An aspartate sits on a strand of the target, a GNAT family acetyltransferase from Weissella, and offers a binder two ways to make hydrogen bonds: through its side chain and through its backbone. Around it lie charged groups and hydrophobic patches, and the binder facing this mixed surface is a nanobody.

The target sequence is: MNLIKLKFELAKITDVNKIIKMYKSGFKELFERYHDIDTNPYMESKEVISRKIRQQNSYFFFLIYNQHEVGLIRVMTDSEDKARAKISPILILPQYQNNGFAQSALFHIENKFSNVKEWNIDTIKQETKLLHLYTKSGYTLTSQPELHIKNGMDLVFLTKYV

The starting nanobody is: QVKLQESGGGLVQPGESLTLSCAVSVRSLFIILLGWYRQAPGKQREMVASIDTNGITNYLDSVKGRFTVSRDNTKNTVKLQMNSLKPEDTAIYYCNAEEELTYIIYGYWGQGTQVTVSS

Computed backbone of the complex, before any changes:
Amino acid sequence: MNLIKLKFELAKITDVNKIIKMYKSGFKELFERYHDIDTNPYMESKEVISRKIRQQNSYFFFLIYNQHEVGLIRVMTDSEDKARAKISPILILPQYQNNGFAQSALFHIENKFSNVKEWNIDTIKQETKLLHLYTKSGYTLTSQPELHIKNGMDLVFLTKYV
Amino acid sequence: QVKLQESGGGLVQPGESLTLSCAVSVRSLFIILLGWYRQAPGKQREMVASIDTNGITNYLDSVKGRFTVSRDNTKNTVKLQMNSLKPEDTAIYYCNAEEELTYIIYGYWGQGTQVTVSS
């Protein structure tokens, strides 16, 4: 498997507007499919994104390929167990999708957080392409019950042990 | 499964103090807000106090200066110190935790603990 070399650039509070633009671009299709303003990242406010950047144990990284920002990944570490982390979210900008960037980001983020042994993700059960990406990357469904959000939208939880 | 377990409720006289505690049993959650709500008979449930991951607190106006919310960042435990209790503070007190999931902020509730301040 050919993994693309990516650089991770830690976002700063001055990057809030850039992150908002990436969220709007990266989550537009999901927003149109599910129409949940209060529950969809597409409509997250500047205040919410600023809070997430300032939040302890929360790290936004821009994904850099050949000097282009192709997407972003957010890692949240567990304050009680430094070996545990969650990815929430990972997104690749539409013009860069289907080029292996998401799979490469999932792989390389493990090296950047080498002390983390348990990686966690939540995703929409009905988004089968995303689910296949995670399972192909070594994630498996957990025993945690899925959360019913609305008709056709259920959240599932996946974990990878490294 | 997430479980919130409240403790510390009871019957007290006006002017006395109580400490409520809530343990959040989580292995896979990233809780971003912990807090307390209360509901008196015939009244709507109202937010009493909350505390976020940065330690920023919010209080219902009628309890400011009397109630203090705190959290143990290492155990996902939230406490409510209630001083100078008044009969109007009589209610069922509910612990609340909000978890940030990728697509929603999901809320969990305890079963509640009764606080009664005799009149």
């Amino acid at each position: 498997m050919n993994l693309i070399k990516l650089k991770f650039e830690l976002a700063k509070i001055t990057d809030v507007n850039k992150i908002i633009k990436m969220y709007k671009s990266g989550f537009k299709e999901l927003f149109e499919r599910y129409h949940d303003i209060d529950t969809n990242p597409y409509m997250e406010s500047k205040e919410v994104i600023s809070r997430k950047i300032r939040q302890q144990n929360s790290y936004f990284f821009f994904l850099i390929y050949n000097q282009h920002e192709v997407g972003l990944i957010r890692v949240m570490t567990d304050s009680e167990d430094k070996a545990r982390a969650k990815i929430s979210p990972i997104l690749i900008l539409p013009q860069y999708q289907n080029n292996g960037f998401a799979q490469s980001a999932l792989f390389h983020i493990e090296n950047k957080f080498s002390n983390v042994k348990e990686w966690n993700i939540d995703t929409i059960k009905q988004e089968t392409k995303l689910l296949h990406l995670y399972t192909k990357s070594g994630y498996t469904l957990t025993s945690q019950p899925e959360l019913h959000i609305k008709n056709g939208m259920d959240l599932v939880f996946l974990t990878k042990y490294v | 499964q997430v479980k919130l377990q409240e403790s510390g409720g009871g019957l007290v006289q006006p002017g006395e103090s109580l400490t409520l505690s809530c343990a959040v049993s989580v292995r896979s959650l990233f809780i971003i807000l912990l807090g307390w709500y209360r509901q008196a008979p015939g009244k709507q449930r109202e937010m009493v106090a909350s505390i976020d991951t940065n330690g920023i607190t919010n209080y219902l106006d009628s309890v400011k200066g009397r109630f203090t919310v705190s959290r143990d960042n290492t155990k996902n435990t939230v406490k409510l110190q209630m001083n100078s209790l008044k009969p109007e503070d009589t209610a069922i007190y509910y612990c609340n935790a909000e978890e940030e999931l990728t697509y929603i902020i999901y809320g969990y509730w305890g079963q509640g603990t009764q606080v009664t301040v005799s009149s």

The structures and binding effects described here are computed rather than measured, so however believable they seem, they remain predictions. Residues are numbered sequentially along each chain, not by an antibody scheme.

That aspartate is the target's Asp122. At the start, the binder's CDR3 loop hydrogen-bonds to it through Thr102, with Leu101 and Tyr103 against hydrophobic surfaces nearby. Binder Glu100 forms salt bridges with target Lys52 and Arg74, while Phe30, in CDR1, rests on the target strands bearing Met76 and Lys86. Each variant makes one or more swaps in the best nanobody so far, which we call the parent sequence.

What happens if we swap Ser28 to Phe and Phe30 to Trp in CDR1, along with Thr102 to Lys and Ile104 to His in CDR3? Predicted affinity falls sharply, and the parent sequence stays. The variant cannot be placed reliably on the target, so we can reason only from the old contacts. A long lysine may fit poorly where threonine bonded to target Ser88 and Asp122, and tryptophan may crowd the Met76 surface, but no single swap can be blamed.

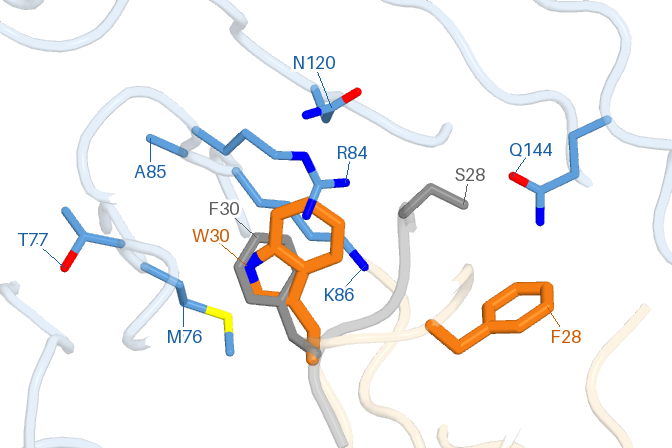
Phe30 to Trp and Ser28 to Phe are shown near target Met76, Arg84 and Lys86, with old side chains gray, new ones orange and target residues blue. Here and below, any dashes link polar atoms that lie close in one sampled model; the text follows the consensus of the predictions, so the two can differ.

How about Ser28 to Asp in CDR1, with Glu100 to Lys, Leu101 to Gln and Tyr103 to Arg in CDR3? This set is predicted to destabilize the complex greatly, and it is dropped. No trustworthy binding arrangement emerges. The charge reversal at binder position 100 is a reasonable suspect, since it puts a positive group where glutamate paired with the target's positive Lys52 and Arg74.

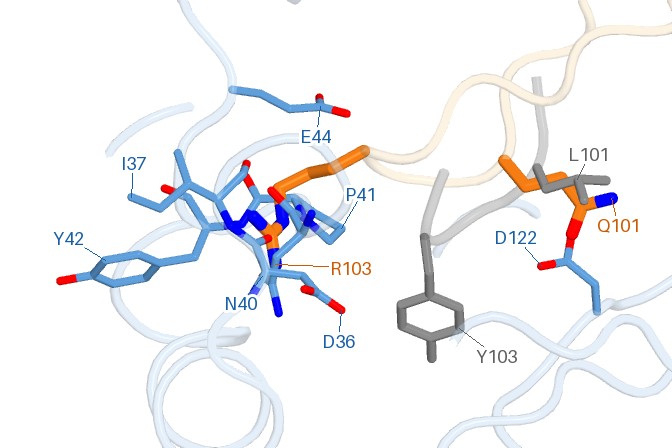
Tyr103 to Arg and Leu101 to Gln are shown near target Asp36, Pro41 and Asp122, with the variant laid onto the pose of the parent sequence.

What if the swaps are just Leu101 to Thr and Tyr103 to Arg? Predicted affinity is about the same, so we keep the parent sequence. Threonine still touches target Leu155 and Phe157, though no longer Asp122. Arginine gives up the tyrosine's contacts with target Leu30, Thr123 and Ile124, but lies along Pro41, Met153 and Leu155 and forms a salt bridge with Asp36. The new charge pair may offset the lost packing.

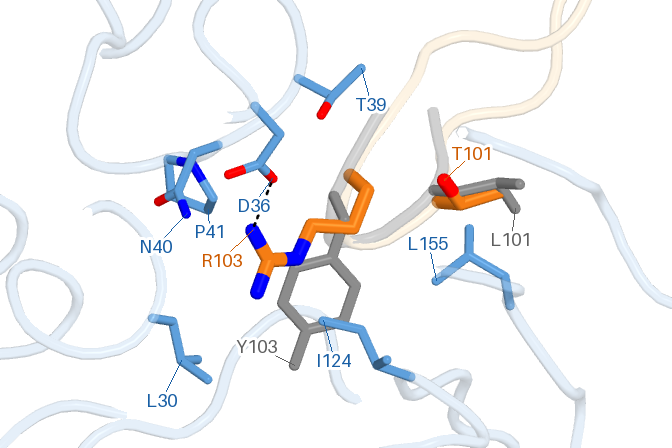
Tyr103 to Arg and Leu101 to Thr appear with target Leu30, Asp36, Pro41 and Leu155.

What does Leu101 to Asn do on its own? Predicted affinity rises, and this variant becomes the parent sequence. Asparagine keeps contact with target Leu155 and Phe157 and adds a hydrogen bond to Lys86, which leucine's side chain cannot make. That bond plausibly outweighs the lost packing on target Asp122. Elsewhere, binder Asn54 gains a bond to the backbone of target Arg54, while binder Ile104 loses touch with target Ile149.

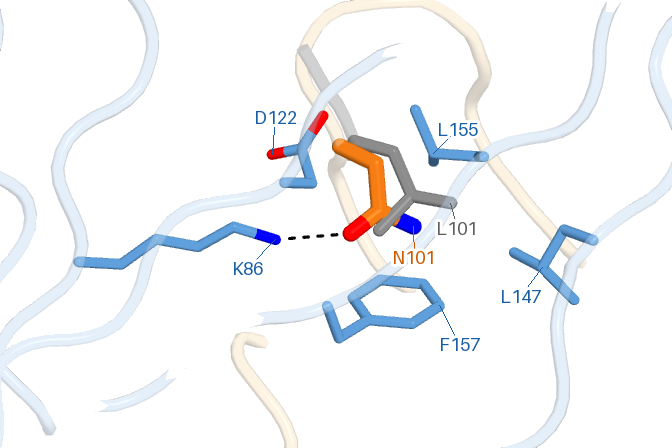
Leu101 to Asn is shown among target Lys86, Asp122, Leu155 and Phe157.

Now take Ile32 to Val in CDR1, Asn54 to Val in CDR2, and Tyr103 to Leu and Ile105 to Glu in CDR3: what would you expect? Predicted affinity is far lower, and none of these is kept. There is no dependable structure to inspect. Valine lacks the amide of Asn54, a residue that bonded to the target backbone at Arg54 and Gln56, and leucine may cover less of the target's Phe27, Leu30 and Ile124 patch than tyrosine did.

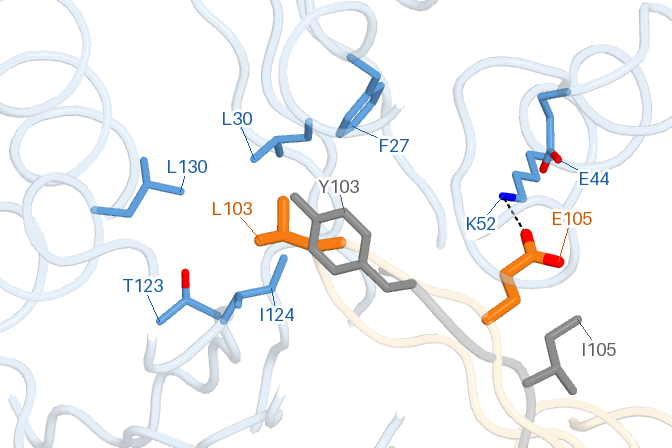
Tyr103 to Leu and Ile105 to Glu are drawn with target Phe27, Leu30, Glu44 and Lys52.

Where do Ser28 to Asp in CDR1 and Tyr106 to Leu in CDR3 take us? Predicted affinity hardly moves, and the parent sequence stands. Serine only grazed target Arg84, whereas aspartate forms a salt bridge with it but also comes close to the target's negative Glu118, so attraction and repulsion may cancel. Leucine rests on target Leu147 as the tyrosine did.

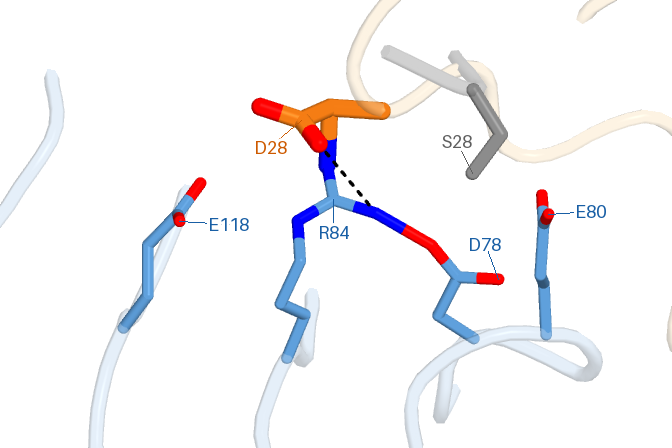
Ser28 to Asp is shown beside target Asp78, Glu80, Arg84 and Glu118.

What follows from Arg27 to Asn in CDR1, Thr53 to Gly in CDR2, and Asn101 to Trp and Tyr103 to Leu in CDR3? Together they are predicted to destabilize the complex severely, and we set them aside. The variant's position on the target is uncertain. Asparagine cannot reproduce the salt bridge from binder Arg27 to target Glu118, and the swaps also remove the amide that met target Lys86 and the ring that met Phe27. Any of these losses could contribute.

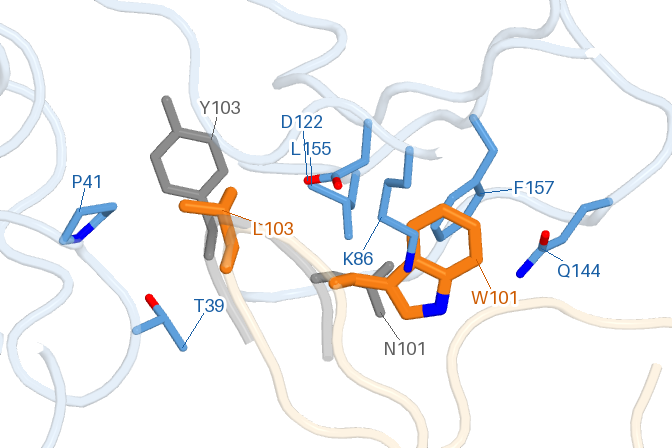
Tyr103 to Leu and Asn101 to Trp appear near target Pro41, Lys86, Leu155 and Phe157.

And Thr53 to Ser and Asn54 to Asp in CDR2, combined with Tyr103 to Pro and Tyr106 to Glu in CDR3? Predicted affinity falls steeply, leaving the parent sequence in place. With no credible bound structure, the explanation is tentative. Proline removes an aromatic ring and constrains the loop backbone, while glutamate brings a charge to a position that lay against the target's hydrophobic Leu147.

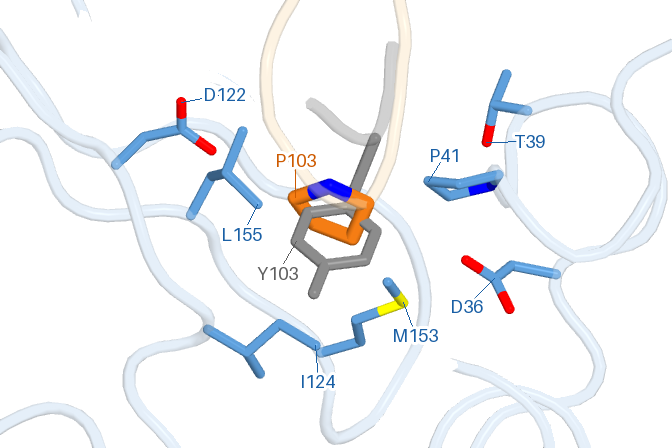
Tyr103 to Pro is shown with target Pro41, Ile124, Met153 and Leu155.

What about Thr53 to Ser alone? Predicted affinity is lower, so threonine stays. Both side chains merely brush target Gln55 and Gln56, and these local contacts do not explain the result. Farther off, binder Arg27 loses its salt bridge to target Glu118 and binder Phe30 its contact with target Asn120, so the missing methyl group may affect how the loops sit.

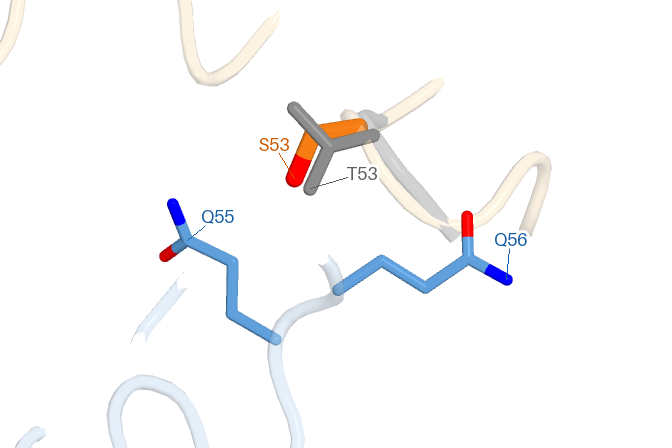
Thr53 to Ser is drawn next to target Gln55 and Gln56.

How does Asn101 to Tyr fare in CDR3? Predicted affinity is essentially unchanged, and asparagine is retained. The ring keeps the contacts with target Leu155 and Phe157, adds Asp122 and Leu147, and hydrogen-bonds to Gln144, but the bond to Lys86 is gone. This looks like an even trade between two ways of occupying a partly polar, partly hydrophobic spot.

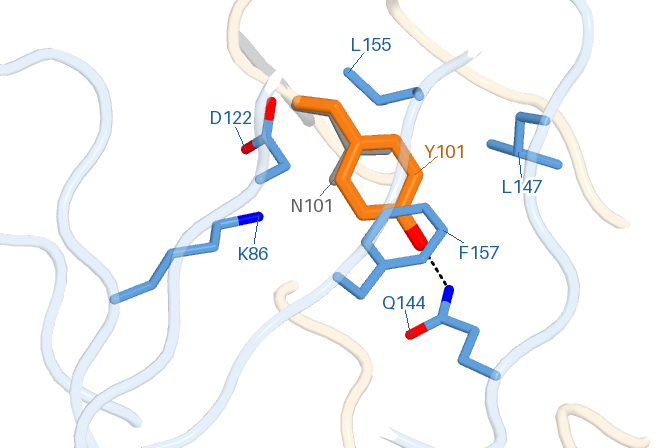
Asn101 to Tyr is shown among target Lys86, Gln144, Leu147 and Phe157.

What comes of the single CDR3 swap Tyr103 to Val? It is predicted to destabilize the complex greatly and is not carried forward. Tyrosine reached target Phe27, Leu30, Pro41, Ile124, Met153 and Leu155, whereas the valine variant has no reliable placement. A short, branched side chain probably cannot span that surface. This reading fits the tolerance of long arginine, and it adds suspicion to leucine and proline in the earlier combinations.

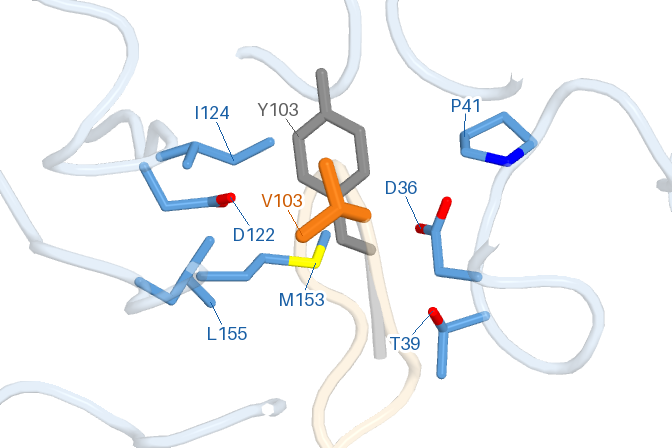
Tyr103 to Val appears with target Pro41, Ile124, Met153 and Leu155.

What if Ile31 to Gly in CDR1 accompanies Asn101 to Tyr, Thr102 to Gln and Tyr103 to Phe in CDR3? Predicted affinity is higher, and all four swaps enter the parent sequence. Where threonine bonded to target Ser88 and Asp122, the longer glutamine bonds to Tyr134 and the backbones of Ile90 and Asp122, and lies against Pro89 and Ile121. Target Ser88 now bonds to the binder backbone at Glu100 and Tyr101, and the latter's ring covers target Leu147, Leu155 and Phe157.

Phenylalanine keeps target Phe27, Leu30 and Ile124, leaves Pro41, Met153 and Leu155, and gains Leu130, a hydrophobic setting that may suit a ring without a hydroxyl. Glycine only skims target Met76, where isoleucine had no lasting contact. Since Tyr101 alone made little difference, the gain probably involves the other swaps, but their shares cannot be separated.

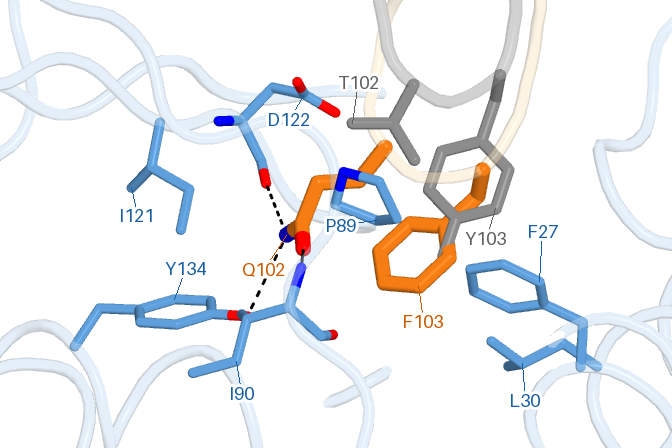
Tyr103 to Phe and Thr102 to Gln are shown with target Phe27, Leu30, Ile90, Asp122 and Tyr134.

What is the effect of Ile105 to Val, farther along CDR3? Predicted affinity holds about level, and the parent sequence keeps isoleucine. Either residue makes the same backbone-to-backbone hydrogen bond with target Thr39, which presumably explains why trimming one carbon from the side chain matters so little.

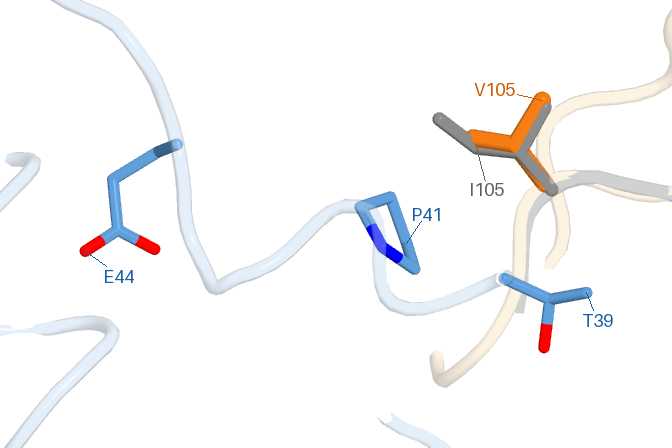
Ile105 to Val is drawn near target Thr39, Pro41 and Glu44.

How do Ile104 to Tyr and Tyr108 to Gln, both in CDR3, compare? Predicted affinity falls a long way, and the pair is discarded. The new tyrosine keeps target Ile149 and adds Thr39, while glutamine gives up only a faint touch on Leu147, hardly enough to explain so large a change. In CDR1, Arg27 loses its contacts with target Arg84 and Glu118, and binder Ser28 switches its hydrogen bond from target Asp78 to Arg84. The whole binder may therefore sit differently.

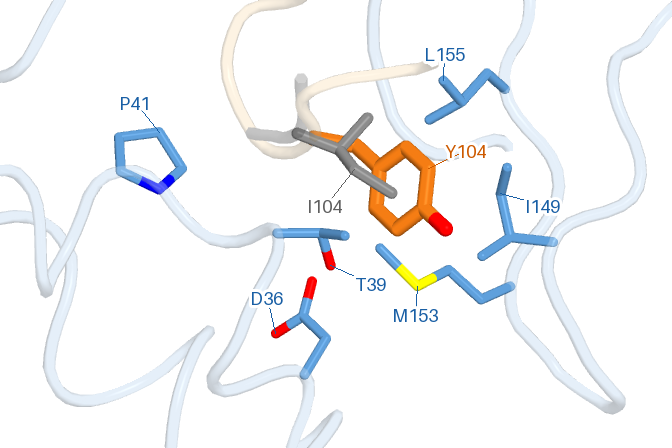
Ile104 to Tyr is shown with target Thr39, Ile149, Met153 and Leu155.

What do Ser28 to Thr in CDR1 and Asn54 to Asp in CDR2 bring? They are predicted to stabilize the complex, and both are kept. Threonine preserves serine's hydrogen bond to target Asp78, adds one to Arg84, and nestles against Asp78 and Glu80. Aspartate keeps the bond to the backbone of target Gln56 but loses contact with Gln55, while binder Tyr108 settles onto target Leu147. The added contacts suggest that threonine helps, although neither swap is tested alone.

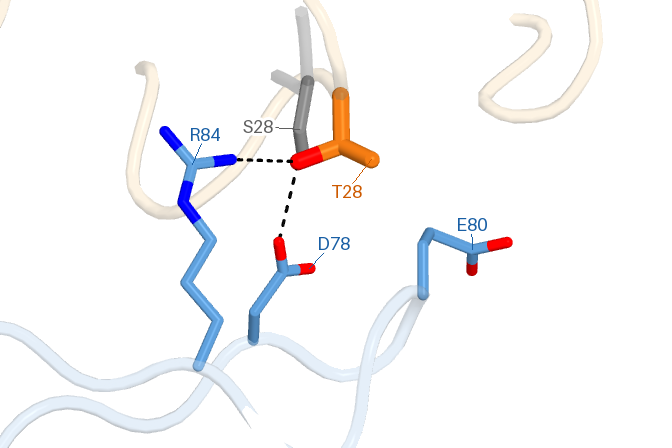
Ser28 to Thr appears beside target Asp78, Glu80 and Arg84.

This last variant is the best overall, with a confidently modelled interface and far higher predicted affinity than the start. It carries Ser28 to Thr, Ile31 to Gly, Asn54 to Asp, Leu101 to Tyr, Thr102 to Gln and Tyr103 to Phe.

Its sequence is: QVKLQESGGGLVQPGESLTLSCAVSVRTLFGILLGWYRQAPGKQREMVASIDTDGITNYLDSVKGRFTVSRDNTKNTVKLQMNSLKPEDTAIYYCNAEEEYQFIIYGYWGQGTQVTVSS

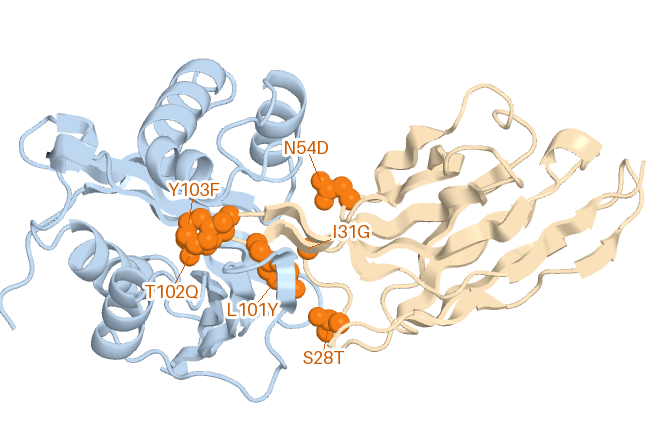
The whole final complex is shown with the target pale blue, the binder pale orange and the side chains that differ from the start as orange spheres.

So what does this target want from a binder? The predictions favor a CDR3 whose backbone bonds to target Lys86, Ser88 and Asp122. Within that loop they favor an acid at 100 facing target Lys52 and Arg74, and at 101 a residue such as asparagine or tyrosine that can both pack and hydrogen-bond. The best combination has a long, neutral amide at 102 reaching target Tyr134 and an aromatic ring at 103 against target Phe27, Leu30 and Ile124. Hydrophobic side chains at binder positions 104 and 106 cover target Ile149 and Leu147.

Outside CDR3, the favored binder keeps Arg27 paired with target Glu118, a small hydroxyl-bearing residue at 28, Phe30 on the target's strands, threonine at 53 and a short polar side chain at 54. The predictions argue most directly against valine at 103 and serine at 53. Less certainly, because these swaps come only in groups, they discourage lysine at 100 or 102, leucine or proline at 103, and tyrosine at 104 paired with glutamine at 108.